Designing a minibinder against a DUF6916 protein

The target is a DUF6916 domain-containing protein from Xanthomonadales.

Target sequence: MFDLSQLNPEHFESLVGSELPIVDSHHAFTLKAVARLKSPSPRGEPFALTLAAPAATRGTQGLYRLQHPQLGTLEVFLVPIAPVDGQALFEAVFN

Starting binder sequence: SNEEEYEKALEEIRELVEWGLDGYVNEILNLIKKLNLTRDQIEELISIFEKEDSPNAEWLIKQLEERLQ

Structure prediction before any mutation:
Amino acid sequence: MFDLSQLNPEHFESLVGSELPIVDSHHAFTLKAVARLKSPSPRGEPFALTLAAPAATRGTQGLYRLQHPQLGTLEVFLVPIAPVDGQALFEAVFN
Amino acid sequence: SNEEEYEKALEEIRELVEWGLDGYVNEILNLIKKLNLTRDQIEELISIFEKEDSPNAEWLIKQLEERLQ
Repeated sequence: MFDLSQLNPEHFESLVGSELPIVDSHHAFTLKAVARLKSPSPRGEPFALTLAAPAATRGTQGLYRLQHPQLGTLEVFLVPIAPVDGQALFEAVFN
Repeated sequence: SNEEEYEKALEEIRELVEWGLDGYVNEILNLIKKLNLTRDQIEELISIFEKEDSPNAEWLIKQLEERLQ
């Protein structure tokens, strides 16, 4: 699995609107947004992802294994946030 | 050594918790997954996270408790 400490927001900015498949599943998250953050950060370029969940998803926080087209498998902690138009949304924060 | 790696990671984890645990779960997990934790080390991490009042801290504690059985 890819080392998350090596992630940069540039790894995701061109993927906005694309799907990130869930490993060993027919389901995918859709990447809705990348936001650059101002938090204290050991990585130097903190950022957050907003992901739209697959239909009929229960909104539970946890680890999800996502396929990145260039980086391979990312194991990422996602937290549910307020839905929009009945669509479940999750956030991943990388500080 | 295992103890040296743990102590270095622990110092980093304490700092991330001080900055605000909720924004650093991925960073904390990334540090933990590189370690071969002993039971005592797991209990020490649980005691640190127990001081935080957040669902993310509770989630981290639950992951660690599952290792203790």

All structures and outcomes described here are computed predictions, and none comes from an experiment.

1. Problem: What happens when the starting binder receives p.Val25Ile in helix 2 and p.Pro55Ser in helix 4? Solution: The pair is predicted to boost binding and becomes the baseline. Ile25 rests against target Phe77, as valine does. Ser55 keeps the backbone hydrogen bond to target Gln61 and adds one through its side chain, which proline cannot do, while binder Trp59 loses contact with that glutamine. Either the added bond or the larger hydrophobic side chain could account for the gain.

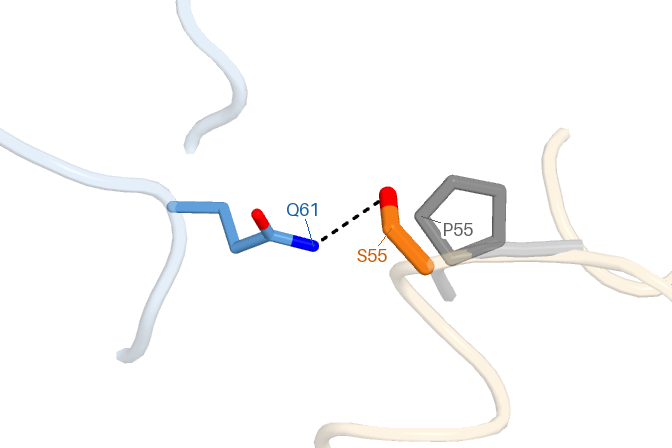
The p.Pro55Ser edit, with the old side chain in gray, the new one in orange and target Gln61 in blue. Dashes in these pictures mark polar contacts in a single prediction; the text goes by what most predictions agree on, which may be fewer bonds.

2. Problem: How does the baseline respond to p.Gly23Ala and p.Asn26Ile, both in helix 2? Solution: This variant is expected to be a much weaker binder and is dropped. It has no reliable placement on the target. In the baseline, Gly23 hydrogen-bonds through its backbone to target Asn95, and Asn26 bonds to the target backbone at Phe77 and Val93. Isoleucine's side chain cannot form such bonds, a plausible cost, though alanine may contribute.

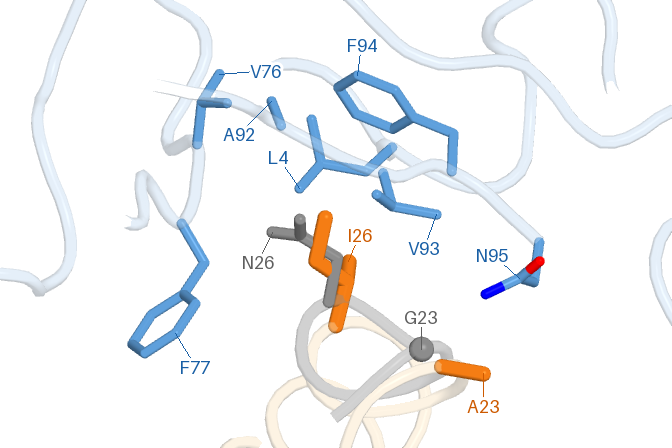
The p.Asn26Ile and p.Gly23Ala edits with target Phe77, Val93, Phe94 and Asn95.

3. Problem: What follows from p.Asn26Ala in helix 2 with p.Asn56Glu in helix 4? Solution: These edits are predicted to diminish binding sharply, so the baseline stays. No dependable complex emerges. Alanine removes the amide that bonds to the target backbone, while glutamate puts a charge where binder Asn56 meets target Gln61 and Phe77. Either could be responsible.

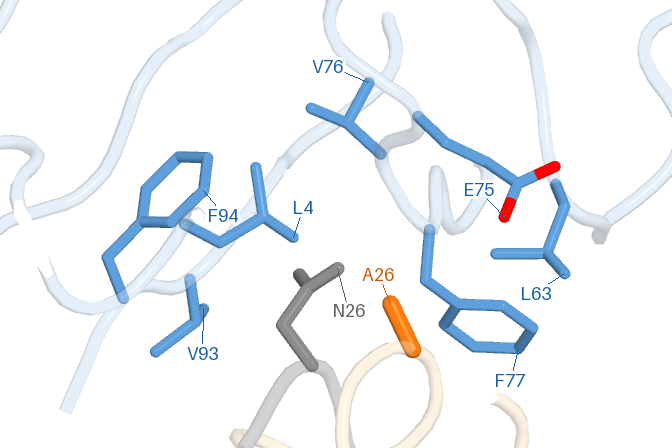
The p.Asn26Ala edit with target Leu4, Phe77, Val93 and Phe94.

4. Problem: What do p.Gly23Arg and p.Leu29Phe do in helix 2? Solution: A far weaker binder is expected, and neither edit is kept. Baseline Gly23 lies against target Asn95, and Leu29 against target Leu63 and Phe77. Larger side chains may crowd these sites, but the modelled arrangement is too uncertain to show it.

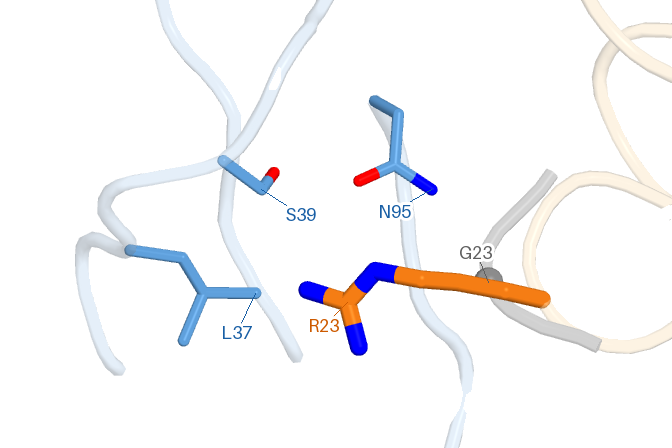
The p.Gly23Arg edit with target Leu37, Ser39 and Asn95.

5. Problem: How do p.Leu16Tyr in helix 1 and p.Asn30Tyr in helix 2 fare? Solution: They are predicted to boost binding, and both enter the baseline. Tyr16 reaches target Pro42, where the previous baseline's leucine makes no lasting contact. Tyr30 preserves a hydrogen bond to target Asp3 and also lies against Asp3 and Ser5. The added ring contacts may outweigh the loss of binder Lys34's salt bridge to target Asp3 and binder Asn26's contact with target Leu4.

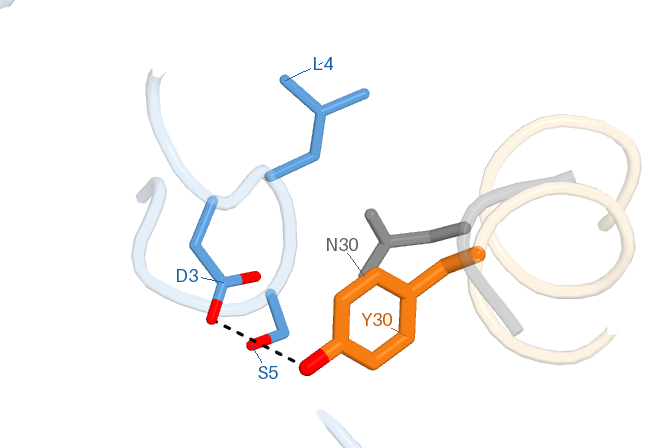
The p.Asn30Tyr edit with target Asp3, Leu4 and Ser5.

6. Problem: What comes of p.Tyr24Leu and p.Ile25Gln in helix 2, plus p.Asn56Gln in helix 4? Solution: The variant is expected to be a much weaker binder and is set aside. Its position on the target is unresolved. Leucine lacks the hydroxyl with which Tyr24 bonds to the backbone of target Pro40, and both glutamines replace residues touching target Phe77. Making position 25 polar beside that ring may be costly.

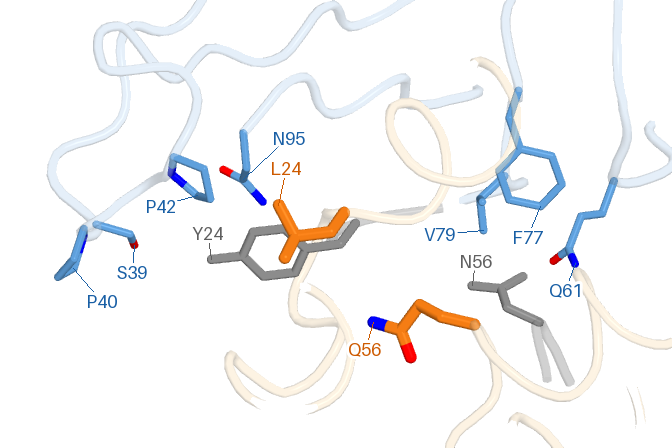
The p.Tyr24Leu and p.Asn56Gln edits with target Pro40, Gln61, Phe77 and Asn95.

7. Problem: What is the effect of p.Tyr30Glu in helix 2 with p.Asn56Thr in helix 4? Solution: Predicted binding is essentially unchanged, and the baseline stands. Glu30 gives up tyrosine's contacts and brings a negative charge near target Asp3, but it touches target Leu4, and binder Lys34 regains its salt bridge. These effects may cancel. Thr56 maintains contact with target Phe77.

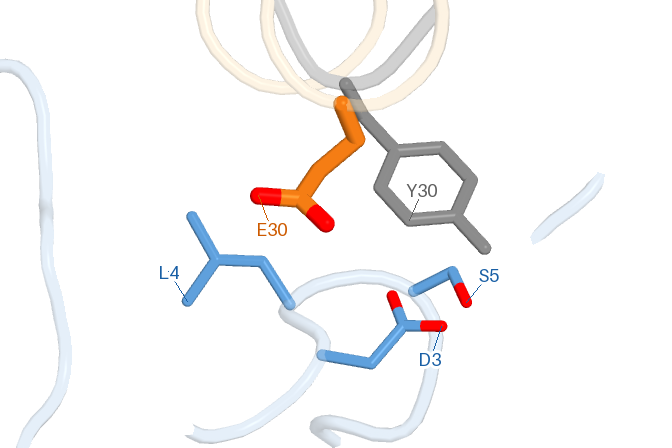
The p.Tyr30Glu edit with target Asp3, Leu4 and Ser5.

8. Problem: What happens with p.Asn26Gln, p.Glu43Tyr and p.Glu66Lys, in helices 2, 3 and 4 respectively? Solution: This variant is expected to be a stronger binder and becomes the baseline. Gln26 still bonds to the backbone of target Phe77 and sits against Phe77 and Phe94, but loses the bond to target Val93. Binder positions 43 and 66 have no persistent target contact before or after. The contacts do not explain the gain, and no single edit can be credited.

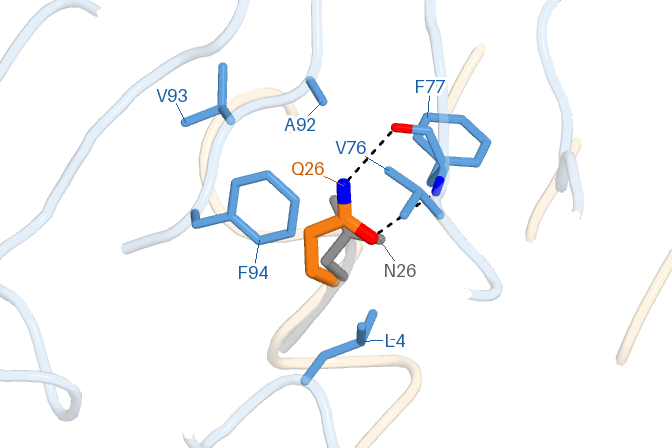
The p.Asn26Gln edit with target Phe77, Val93 and Phe94.

9. Problem: How does the baseline take p.Tyr16Met in helix 1 and p.Tyr30Leu in helix 2? Solution: A comparable binder is expected, and the tyrosines stay. Met16 still touches target Pro42, while Leu30 meets target Leu4 and Ser5 in place of Asp3 and Ser5. This suggests that neither position strictly needs a ring.

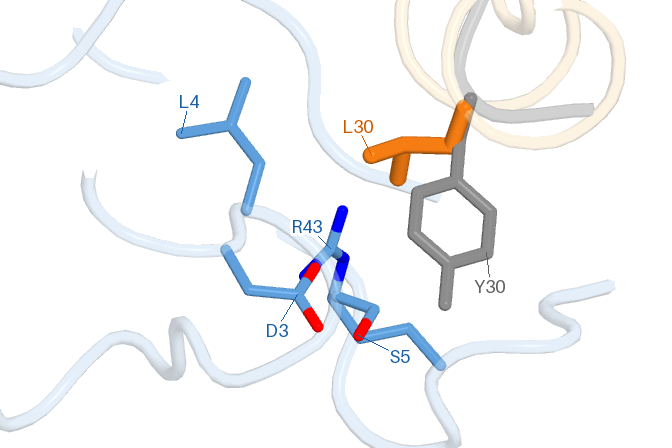
The p.Tyr30Leu edit with target Asp3, Leu4 and Ser5.

10. Problem: What results from p.Gly23Arg, p.Glu27Lys and p.Tyr30Phe, all in helix 2? Solution: The set is predicted to diminish binding greatly and is discarded. Arg23 and Lys27 preserve the hydrogen bonds to target Asn95, but reversing the charge at 27 removes the salt bridge with target Arg43, a likely cost. Phe30 loses target Ser5, and binder Tyr16 and Trp19 come away from target Pro42 and Pro40.

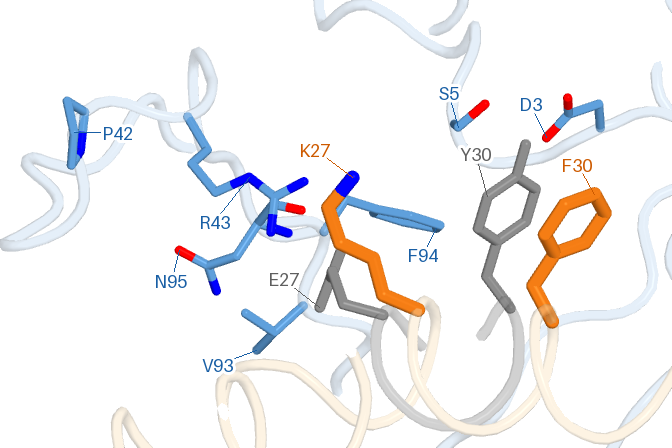
The p.Glu27Lys and p.Tyr30Phe edits with target Asp3, Ser5, Arg43 and Asn95.

11. Problem: What about p.Glu27Lys with p.Leu29Phe, also in helix 2? Solution: This is expected to be a far weaker binder, leaving the baseline in place. No trustworthy bound structure is obtained. Lysine cannot replace glutamate as the partner of positively charged target Arg43, and phenylalanine may be too bulky where Leu29 meets target Phe77.

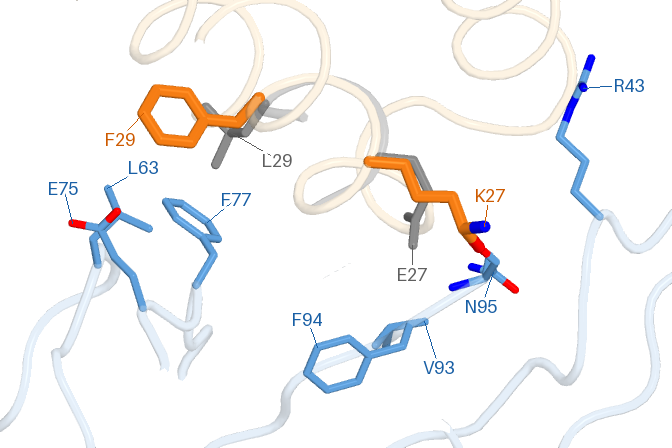
The p.Glu27Lys and p.Leu29Phe edits with target Arg43, Leu63, Phe77 and Asn95.

12. Problem: How do p.Glu27Ile in helix 2 and p.Asn56Gln in helix 4 affect the design? Solution: They are predicted to diminish binding and are not adopted. Ile27 only grazes target Pro42 and Asn95, forfeiting the salt bridge to target Arg43 and the bond to the Asn95 backbone. Gln56 touches target Phe77 and Val79 but loses the bond to target Gln61. The new packing apparently fails to replace these polar links.

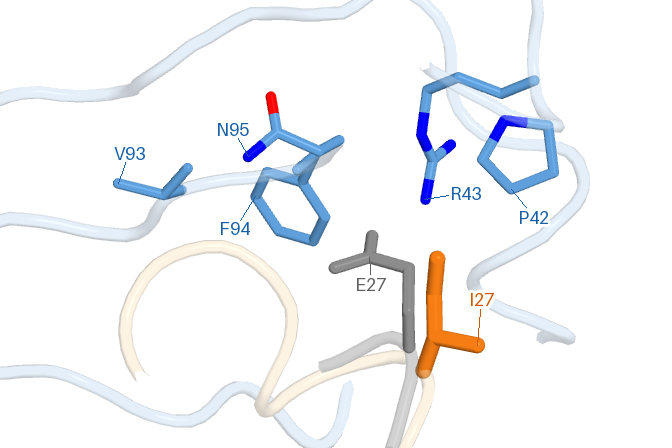
The p.Glu27Ile edit with target Pro42, Arg43 and Asn95.

13. Problem: What follows from p.Gln26Ala in helix 2, p.Thr38Asp in a loop and p.Trp59Tyr in helix 4? Solution: A much weaker binder is expected, so the baseline holds. The variant cannot be placed with confidence. Alanine removes Gln26's means of bonding to the target backbone, and tyrosine offers less surface than Trp59, which spans target Gln61, Gly62, Leu63 and Phe77. Binder Thr38 has no regular target contact, making it a less likely cause.

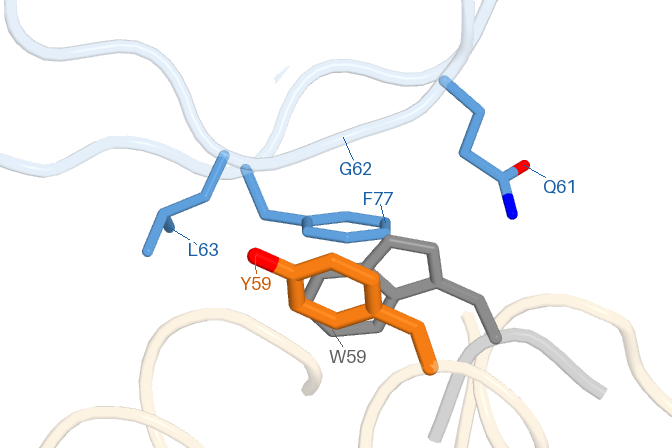
The p.Trp59Tyr edit with target Gln61, Gly62, Leu63 and Phe77.

14. Problem: What do p.Gly23Gln in helix 2 and p.Trp59Phe in helix 4 bring? Solution: Together they are predicted to diminish binding steeply, and neither is retained. Gln23 keeps the backbone bond to target Asn95. Phe59 covers target Gly62, Leu63 and Phe77 but no longer Gln61. The smaller ring or the loss of glycine may matter, although such modest contact changes hardly explain so large a drop.

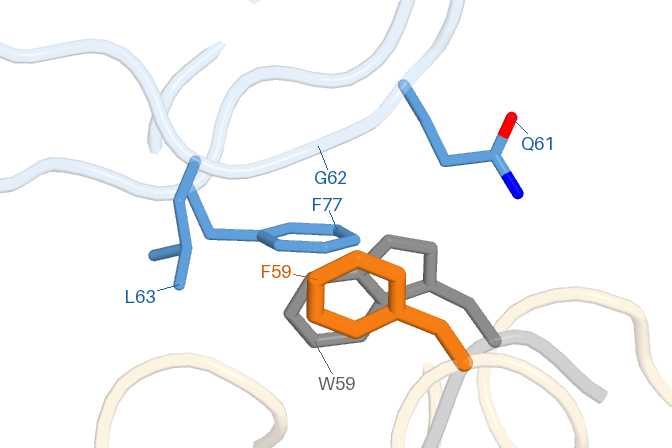
The p.Trp59Phe edit with target Gln61, Gly62, Leu63 and Phe77.

15. Problem: How does a variant with p.Tyr24Trp and p.Gln26His in helix 2 compare? Solution: It is expected to be a far weaker binder and is dropped. His26 keeps the bond to the backbone of target Phe77 and adds contact with target Leu4 and Val76. Trp24, however, loses the bond to target Pro40, helix 1 leaves the target prolines, and binder Glu27 loses its bond to target Asn95. The new rings may shift how the binder sits.

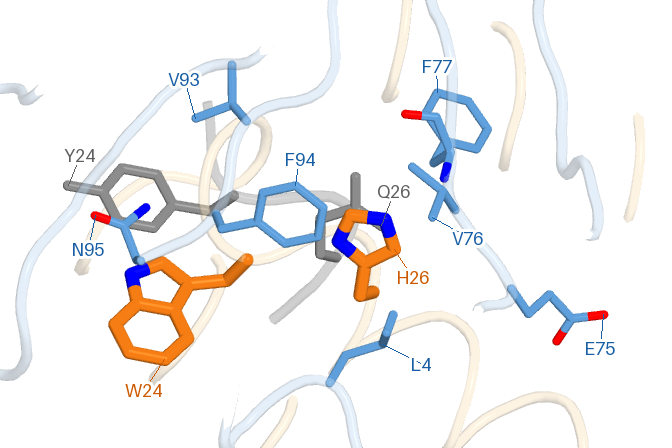
The p.Gln26His and p.Tyr24Trp edits with target Leu4, Val76, Phe77, Phe94 and Asn95.

16. Problem: What happens when p.Gly23Arg and p.Gln26Val in helix 2 join p.Ser55Gln in helix 4? Solution: The combination is predicted to diminish binding severely, and the baseline remains. No clear binding arrangement is found. Valine cannot reproduce Gln26's bond to the target backbone, arginine adds bulk near target Asn95, and glutamine may overshoot Ser55's partner, target Gln61. Their effects cannot be separated.

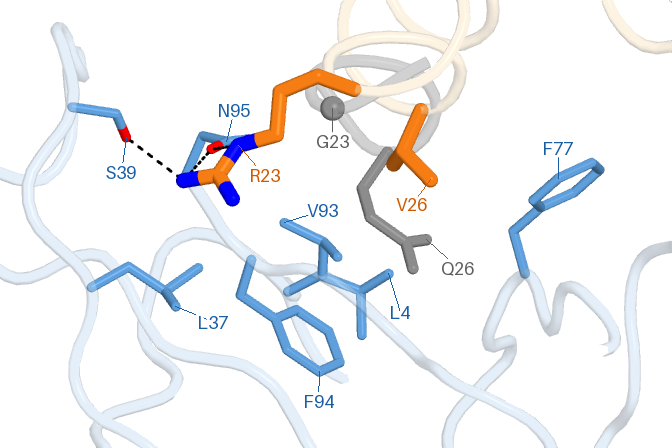
The p.Gly23Arg and p.Gln26Val edits with target Ser39, Phe77, Phe94 and Asn95.

17. Problem: What is the result of p.Glu27Arg and p.Tyr30Val in helix 2? Solution: A much weaker binder is expected, and both edits are discarded. Arg27 still bonds to the backbone of target Asn95, but faces target Arg43 with a like charge in place of a salt bridge. Val30 loses target Asp3 and Ser5, and helix 1 loses the target prolines. Repulsion plausibly contributes, consistent with the Lys27 variants.

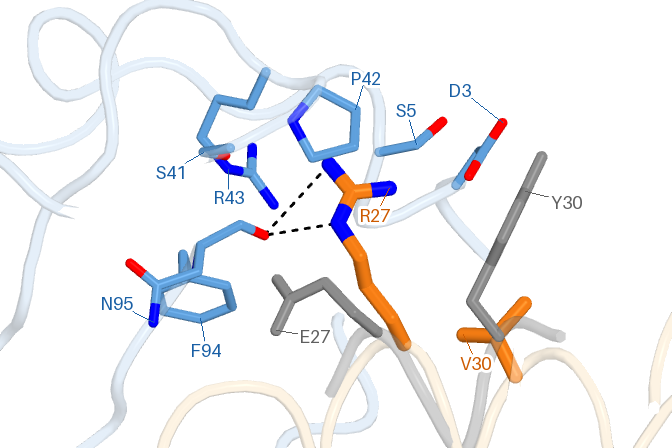
The p.Glu27Arg and p.Tyr30Val edits with target Asp3, Ser5, Arg43 and Asn95.

18. Problem: How do p.Trp19Tyr in helix 1 and p.Gln26Arg in helix 2 fare? Solution: They are predicted to diminish binding heavily and are not carried forward. The complex is too uncertain to read. Arginine may be too long and too charged for Gln26's place against target Phe77 and Phe94, while tyrosine could cover target Pro40 less well than Trp19.

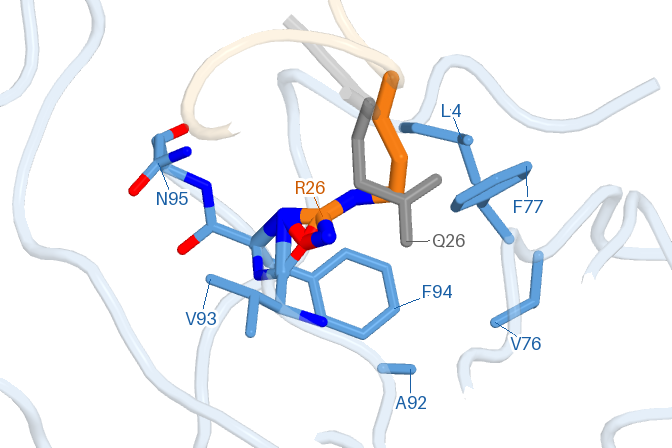
The p.Gln26Arg edit with target Phe77, Val93 and Phe94.

19. Problem: What comes of p.Tyr24Trp in helix 2 with p.Ser55Leu in helix 4? Solution: This variant is expected to be a far weaker binder, so the baseline is kept. Trp24 touches target Ser41, Pro42 and Asn95 but again lacks the bond to Pro40, which also loses contact with binder Trp19. Leu55 retains only the backbone bond to target Gln61. Extra bulk seems a poor substitute for these side-chain hydrogen bonds.

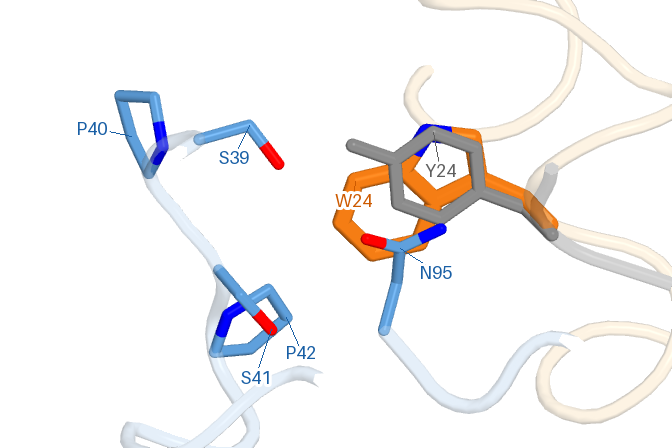
The p.Tyr24Trp edit with target Pro40, Ser41, Pro42 and Asn95.

The best design is variant 8, which is expected to be a much stronger binder than the start. It carries p.Leu16Tyr, p.Val25Ile, p.Asn26Gln, p.Asn30Tyr, p.Glu43Tyr, p.Pro55Ser and p.Glu66Lys, and its interface is modelled with confidence.

Final binder sequence: SNEEEYEKALEEIREYVEWGLDGYIQEILYLIKKLNLTRDQIYELISIFEKEDSSNAEWLIKQLEKRLQ

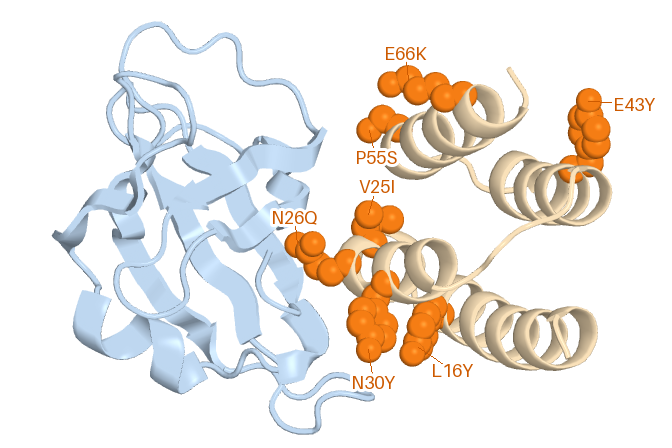
The final complex, with the target in pale blue, the binder in pale orange and side chains that differ from the start as orange spheres.

The predictions favor a binder that surrounds target Phe77 with hydrophobic side chains at positions 25, 29 and 59, and secures that patch with polar links. In helix 2, they favor an amide at 26 to bond to the target backbone, glutamate at 27 opposite target Arg43, tyrosine at 24 for the backbone of target Pro40, and glycine at 23 beside target Asn95. In helix 4, small polar residues at 55 and 56 suit target Gln61. Binder Trp19 and Tyr16 cover the target prolines, and positions 16 and 30 appear tolerant, accepting methionine and leucine respectively.

The predictions disfavor positive charge at binder position 27, larger residues at 23, replacing Tyr24 or the amide at 26, phenylalanine at 29, and smaller rings at 59. Each of these cautions is an inference, since every variant combines edits.